# Nanobody Swaps Against a Butyrivibrio Leucine-Rich Repeat Protein

How can a binder grip loops that mix acidic, aromatic and small polar side chains? Burying a carboxylate means replacing the water around it, while nonpolar surfaces need a close fit. This site, on a leucine-rich repeat protein from an unclassified Butyrivibrio, poses both problems.

Target: MLKATYSYVLVPSTVTTMGDDVFQNCKNVTSARVETNFTALPEGLFWGCSNLQTVRIPSVSEIEAFALYQCSNLTTIQYGGNQTQWDAVVINSYNDNLRTKNIVYNAP

Starting nanobody: EVQLLESGGGLVQPGGSLRLSCAASGRTRGLEAMGWFRQAPGKGREFVATIRWKDGNTYYGDSVKGRFTISRDNSKNTAYLQMNSLRAEDTAVYYCAATRRIVTSVTSESDFEYWGQGTQVTVSS

The two are predicted to dock like this:
Amino acid sequence: MLKATYSYVLVPSTVTTMGDDVFQNCKNVTSARVETNFTALPEGLFWGCSNLQTVRIPSVSEIEAFALYQCSNLTTIQYGGNQTQWDAVVINSYNDNLRTKNIVYNAP
Amino acid sequence: EVQLLESGGGLVQPGGSLRLSCAASGRTRGLEAMGWFRQAPGKGREFVATIRWKDGNTYYGDSVKGRFTISRDNSKNTAYLQMNSLRAEDTAVYYCAATRRIVTSVTSESDFEYWGQGTQVTVSS
Repeated sequence: MLKATYSYVLVPSTVTTMGDDVFQNCKNVTSARVETNFTALPEGLFWGCSNLQTVRIPSVSEIEAFALYQCSNLTTIQYGGNQTQWDAVVINSYNDNLRTKNIVYNAP
Repeated sequence: EVQLLESGGGLVQPGGSLRLSCAASGRTRGLEAMGWFRQAPGKGREFVATIRWKDGNTYYGDSVKGRFTISRDNSKNTAYLQMNSLRAEDTAVYYCAATRRIVTSVTSESDFEYWGQGTQVTVSS
């Protein structure tokens, strides 16, 4: 079940599919945790989450277009895989500067 | 997915002009670049021209610089290739290409995810 509060979003491992733009413009969110088994971070997932500072994502091999677009306060990406996996992630358009963020590898 | 609909090919005399069009449809938000590659019989695909979608920056193969102009209309998700001063050596199947990936270059066929069906351009007297 998806949970959203004033500052926190959890996408639990029981979520097997998502549409586009699910948390678009959720400006109250400062931290998010995605525990899914997805191989790709879904398109537009946190588009416009302008106060999002930290996001935890699984060991995806792809970040779909707009997934972290306009996350202007994002500083930290907690990635479920190792650095070799992160370095190989295919990053689609409108996900600028993700590799310049603070990347925490092997995130629980 | 992105579908590419090509038009504008044909037969033209040396020195003539032709304009190719390529309209992208389907999942077109986030287009990063579009362009053309060409393939003459018995040869590999050759880079012709590409345009980055956001800023409009253009890139040309050496054999077409000064003769071909690529442009785009963002509102129609359409790229255009104006081909002037055509030569017999320009005879090829022209393939429209597009990508939604962030790429450091836009001059190799491996930079592009989506491809049109190809349009024949024939330059002969």

All structures and outcomes here come from computation, not measurement. Numbering runs sequentially along each chain, not by an antibody scheme. Swaps are always in the nanobody, and each mutant is compared with the parent sequence, the best design so far.

## R27->Y/R29->Q/I102->F

Problem: Is R27->Y/R29->Q/I102->F beneficial, detrimental or neutral?

Solution: It is predicted to be strongly detrimental. In the parent, CDR1's R27 forms salt bridges with target D20 and E43, and R29 with D21 and E43. CDR3's I102 bonds backbone to backbone with target I91. The mutant has no reliable pose, plausibly because two positive charges disappear.

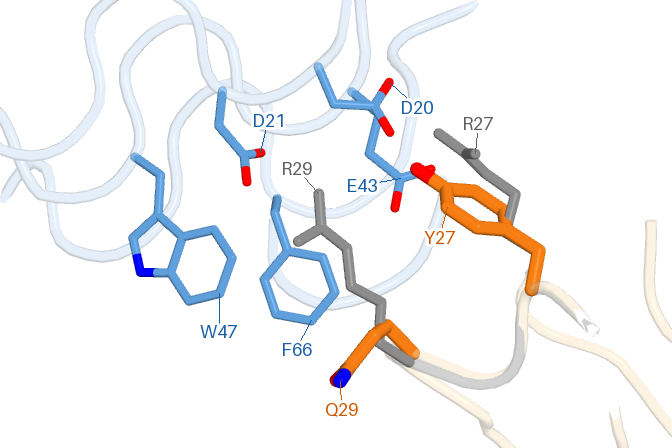
R29->Q/R27->Y overlaid on the parent pose near target D20, D21 and E43, with old side chains gray, new ones orange and target residues blue. Throughout, dashed lines are the polar contacts of just the one model drawn; some don't hold up in repeat predictions, and the text doesn't count them.

## R29->K/G30->K/R100->H

Problem: Would R29->K/G30->K/R100->H mature affinity?

Solution: No, predicted affinity erodes sharply. The parent's G30 (CDR1) and R100 (CDR3) both hydrogen-bond to target S93, and R100 also pairs with E43. No dependable pose remains, and the three swaps cannot be separated.

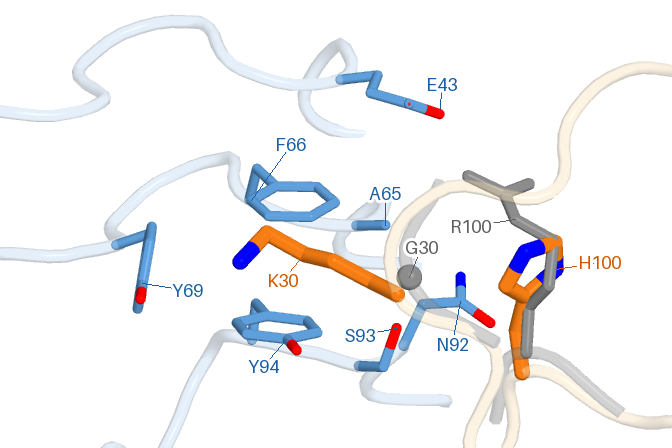
G30->K/R100->H overlaid on the parent pose near target E43 and S93.

## R27->Y/G30->F/R101->I

Problem: Explain what R27->Y/G30->F/R101->I does to binding.

Solution: It greatly impairs modelled binding, leaving the pose uncertain. R27's charge goes, a ring replaces glycine beside target S93, and CDR3's R101, which rests against target V90, is shortened. Any could contribute.

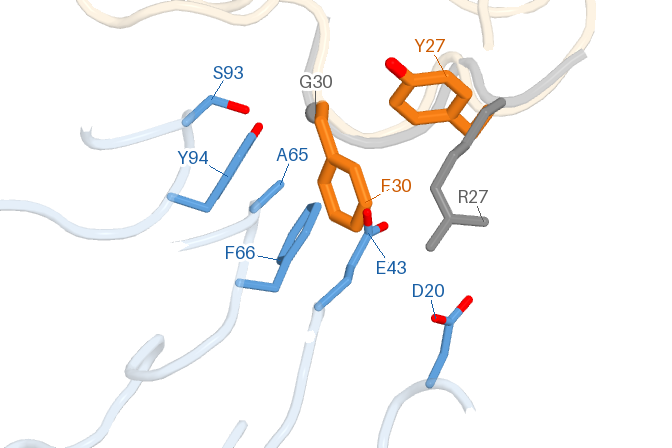
G30->F/R27->Y overlaid on the parent pose near target D20, E43 and S93.

## R27->Y

Problem: If R27->Y were the only difference from the parent sequence, would binding remain the same?

Solution: No, it is predicted to decrease, with no trustworthy pose. Neutral tyrosine cannot form arginine's salt bridges with target D20 and E43.

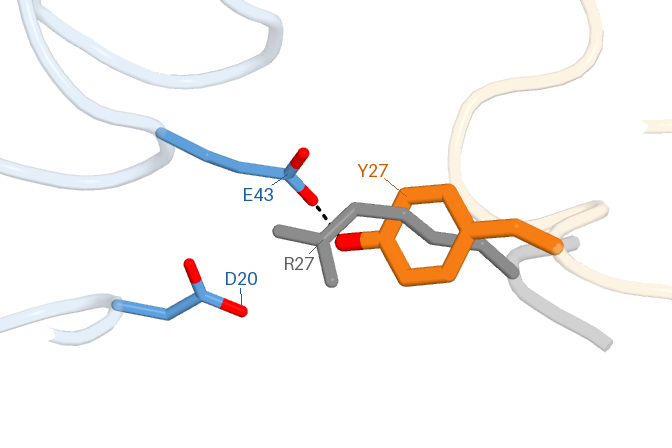
R27->Y beside target D20 and E43.

## R27->A

Problem: Choose a label for R27->A: beneficial, detrimental or neutral.

Solution: Detrimental, by prediction, and the pose is again unresolved. Since a small side chain also falls short, lost pairing with target D20 and E43 is a likelier cause than crowding.

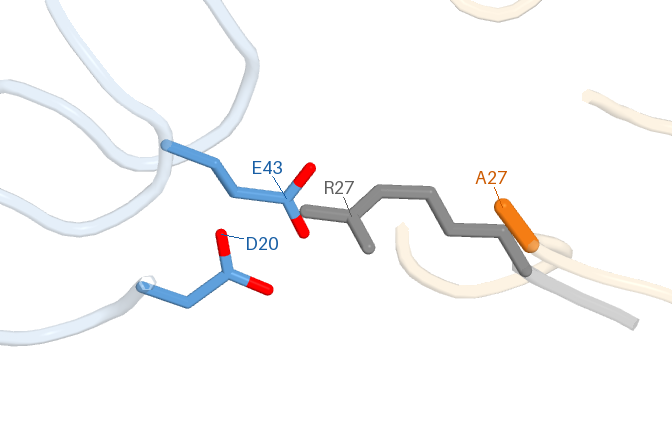
R27->A beside target D20 and E43.

## R101->W/I102->L

Problem: Is R101->W/I102->L an affinity-maturing change?

Solution: Yes, predicted affinity matures, and this becomes the parent sequence. W101 keeps the contact with target V90, which may suit a large nonpolar ring. L102 retains the backbone bond to target I91 and packing on N92 and S93, and adds packing on I91 and D96. Nanobody E32 now touches S93 too. Neither swap can take sole credit.

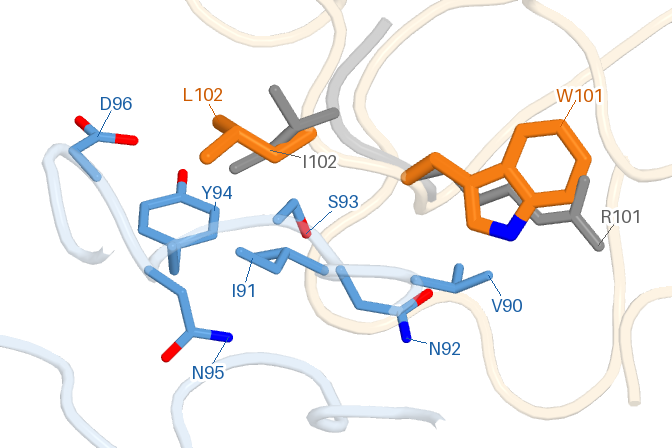
I102->L/R101->W beside target V90, I91, N92 and D96.

## G30->R/R100->K

Problem: How does G30->R/R100->K affect binding?

Solution: It severely impairs predicted binding, and no convincing pose emerges. Lysine keeps the charge but may not reproduce R100's geometry at target E43 and S93; alternatively, arginine may not fit in glycine's place.

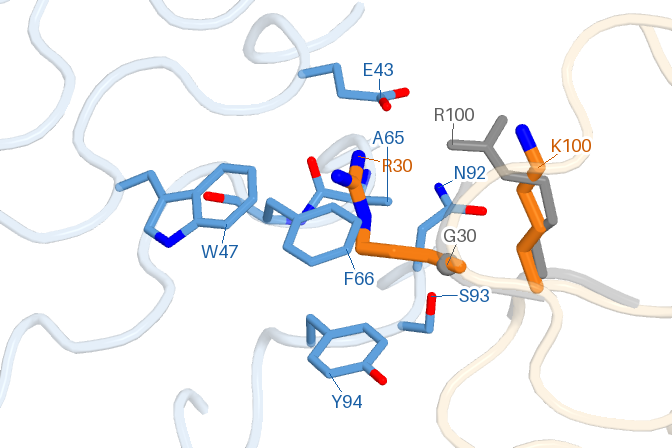
G30->R/R100->K overlaid on the parent pose near target E43 and S93.

## E32->F

Problem: With E32->F as the only difference, would binding remain the same?

Solution: No, it is predicted to increase, and the swap is carried forward. Both residues at this CDR1 position lie against target S93, while nanobody L102 loses its S93 contact. The contacts leave the gain unexplained, though removing a negative charge near an acidic site may help.

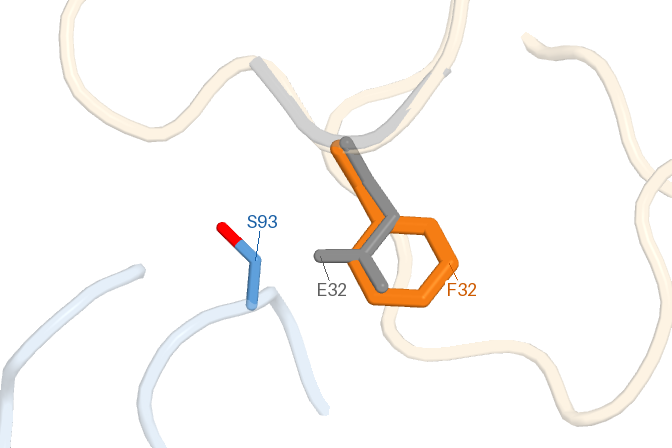
E32->F beside target S93.

## K54->D/T104->S/S108->E

Problem: Is K54->D/T104->S/S108->E beneficial, detrimental or neutral?

Solution: It is predicted to be about neutral, so the parent stays. CDR2's K54 lies against target Y94, which the shorter D54 only grazes. CDR3 positions 104 and 108 have no lasting target contact before or after.

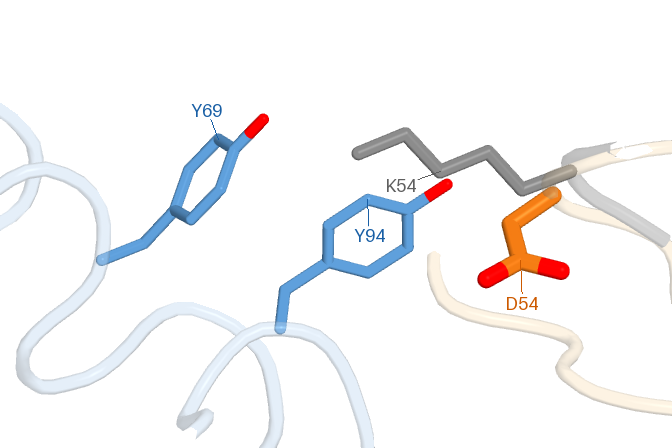
K54->D beside target Y69 and Y94.

## K54->D/D55->A/T104->S

Problem: Would K54->D/D55->A/T104->S mature affinity?

Solution: Yes, in the model, and all three swaps join the parent sequence. D54 now hydrogen-bonds to target Y94, replacing lysine's packing; positions 55 and 104 make no persistent contact. Removing the neighboring D55 charge may let D54 settle, but this mutant also lacks the previous S108->E, so the cause is not isolated.

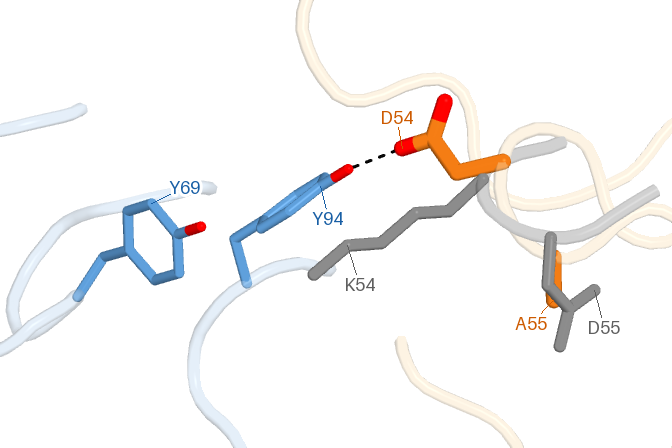
K54->D/D55->A near target Y69 and Y94.

## R27->G

Problem: Explain what R27->G does to binding.

Solution: It greatly impairs computed binding, with no reliable pose. Glycine offers target D20 and E43 no charge and may also loosen CDR1.

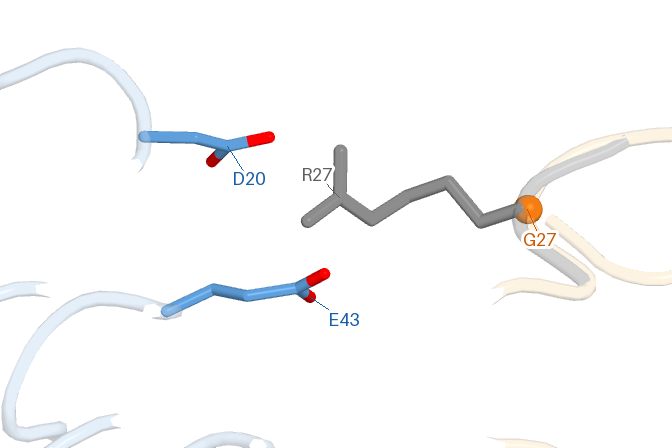
R27->G overlaid on the parent pose near target D20 and E43.

## R29->E/F32->G/R100->P

Problem: Would binding remain the same after R29->E/F32->G/R100->P?

Solution: No, it is predicted to fall steeply, leaving the pose undefined. Glutamate likely repels target D21 and E43, glycine removes the ring against S93, and proline lacks both R100's charge and its backbone NH.

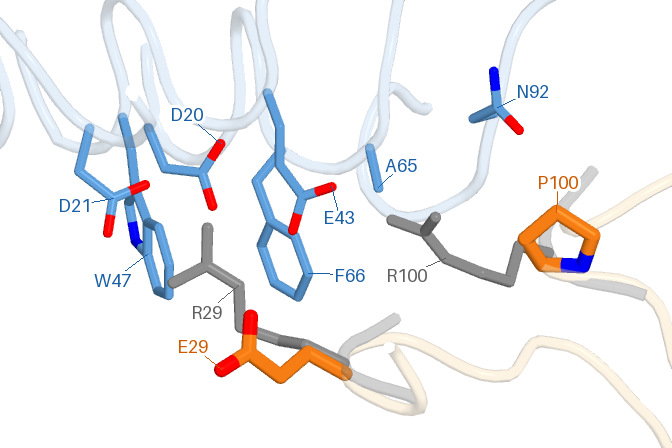
R29->E/R100->P overlaid on the parent pose near target D21 and E43.

## R29->K/R100->E

Problem: Label R29->K/R100->E as beneficial, detrimental or neutral.

Solution: The prediction is strongly detrimental, without a dependable pose. Both parent arginines pair with target E43, so a charge reversal there is a likely cost. Lysine's own effect remains unknown.

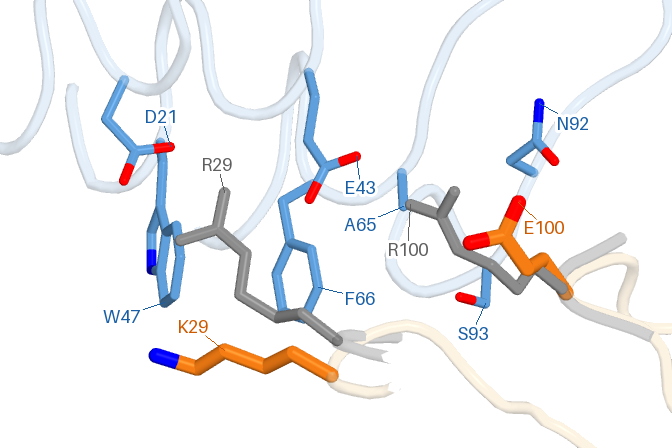
R29->K/R100->E overlaid on the parent pose near target D21, E43 and S93.

## R29->Y/W101->Y

Problem: Does R29->Y/W101->Y count as affinity-maturing?

Solution: No, modelled affinity erodes heavily and the pose is uncertain. In this parent, R29 lies against target W47 and F66 while pairing with D21 and E43; tyrosine could mimic only the packing. The smaller ring at target V90 may also matter.

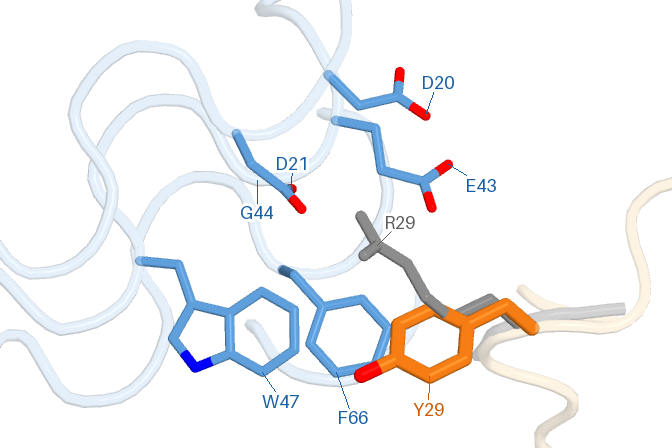
R29->Y overlaid on the parent pose near target D21, E43, W47 and F66.

## R29->H/G30->F

Problem: What does R29->H/G30->F do to binding?

Solution: It markedly impairs predicted binding, and no firm pose is found. Short, mostly neutral histidine probably cannot bridge target D21 and E43, and phenylalanine may disturb G30's backbone bond to S93.

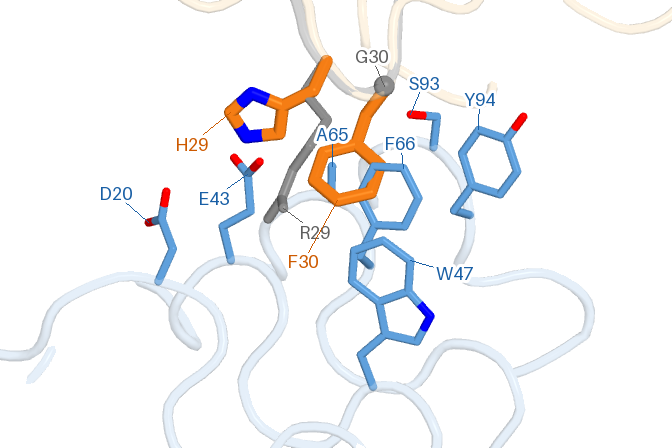
R29->H/G30->F overlaid on the parent pose near target E43, F66 and S93.

## R27->K/F32->H

Problem: If only R27->K/F32->H differed, would binding remain the same?

Solution: No, it is expected to decrease. K27 keeps both salt bridges, to target D20 and E43, and also rests against E43. H32 makes only glancing contact with target S93, which nanobody L102 touches again. Weaker packing at 32 may explain the decline, though lysine could contribute.

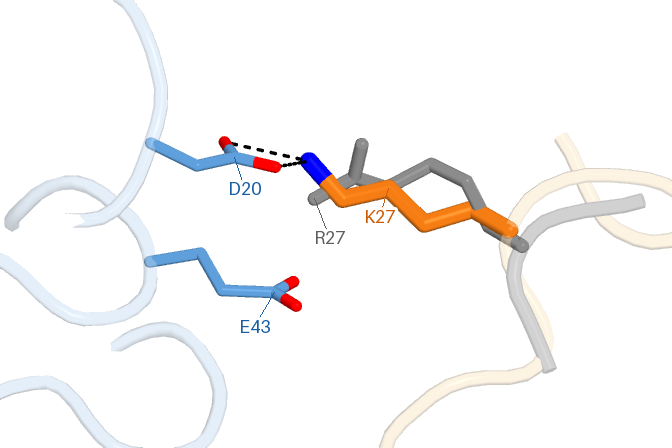
R27->K beside target D20 and E43.

## R29->M

Problem: Is R29->M beneficial, detrimental or neutral?

Solution: It is computed to be strongly detrimental, with no credible pose. Methionine is long enough to pack near target W47 and F66 but uncharged, so this lone swap suggests that pairing with D21 and E43 is central.

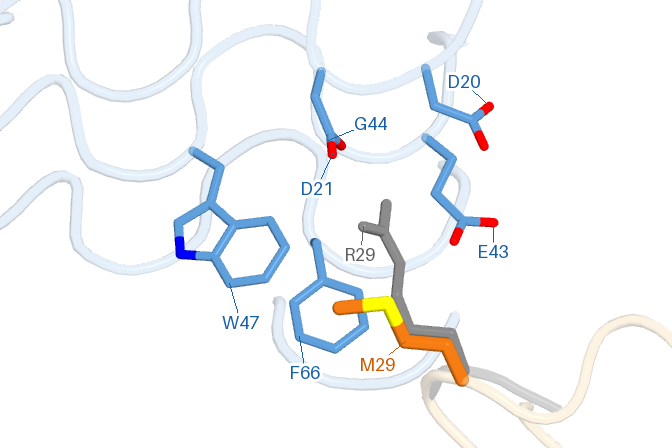
R29->M overlaid on the parent pose near target D21, E43, W47 and F66.

## R29->E/D54->P

Problem: Would R29->E/D54->P mature affinity?

Solution: No, predicted affinity drops sharply and the pose is unresolved. Glutamate would face target D21 and E43 with like charge, and proline's side chain cannot replace D54's hydrogen bond to Y94.

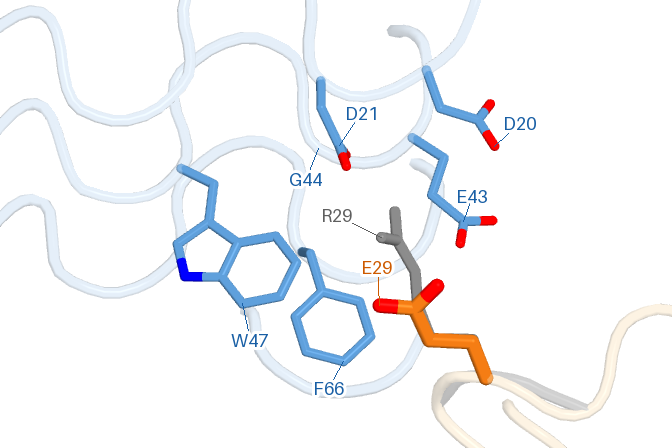
R29->E overlaid on the parent pose near target D21 and E43.

## F32->Y/L102->V

Problem: Explain how F32->Y/L102->V affects binding.

Solution: It greatly impairs modelled binding. Y32 still meets target S93. V102 keeps the backbone bond to target I91 but trades packing on I91, N92 and D96 for S93 alone, and nanobody R100 loses one hydrogen bond to S93. Valine may be too short, although tyrosine's hydroxyl could share the blame.

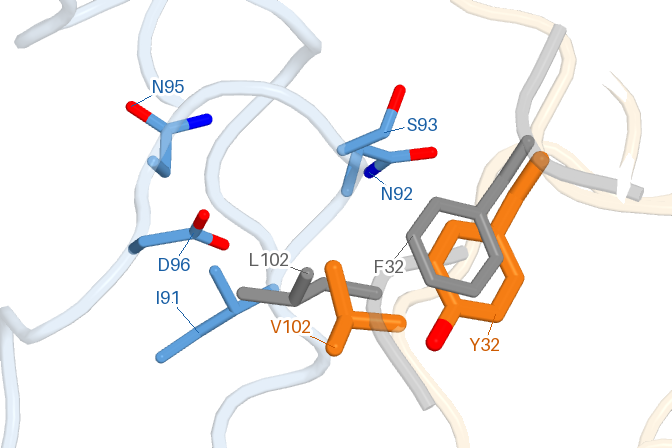
L102->V/F32->Y beside target I91, N92, S93 and D96.

## What the target wants

The best design carries E32->F/K54->D/D55->A/R101->W/I102->L/T104->S. It is predicted to bind far better than the starting nanobody, with a confidently modelled interface.

Final nanobody: EVQLLESGGGLVQPGGSLRLSCAASGRTRGLFAMGWFRQAPGKGREFVATIRWDAGNTYYGDSVKGRFTISRDNSKNTAYLQMNSLRAEDTAVYYCAATRWLVSSVTSESDFEYWGQGTQVTVSS

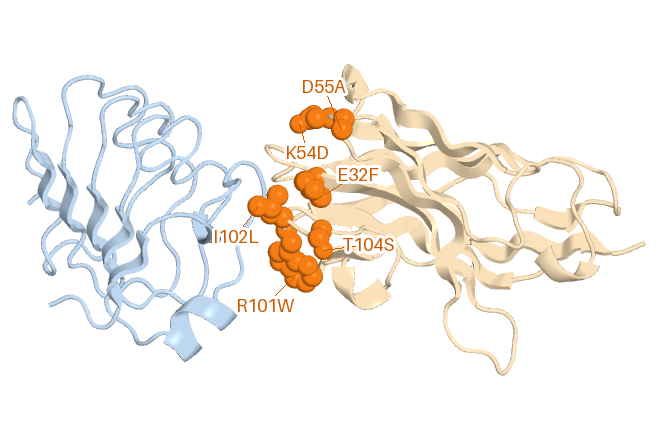
The final complex, with the target pale blue, the nanobody pale orange and changed side chains as orange spheres.

The predictions favor arginines at nanobody positions 27, 29 and 100, converging on target E43, with R27 also reaching D20 and R29 reaching D21, W47 and F66. Single swaps support this at 27 and 29. R100 and G30, both bonded to target S93, change only alongside other residues, so keeping them is prudent but less firmly supported.

Beside this charged cluster, the predictions favor nonpolar packing: F32 on target S93, W101 on V90, and L102 along I91, N92 and D96, with its backbone bonded to I91. D54, in the company of A55, adds a hydrogen bond to target Y94.

The models argue against neutralizing or reversing the three arginines and, more tentatively, against adding bulk at 30, shortening 102 or placing a more polar ring at 32.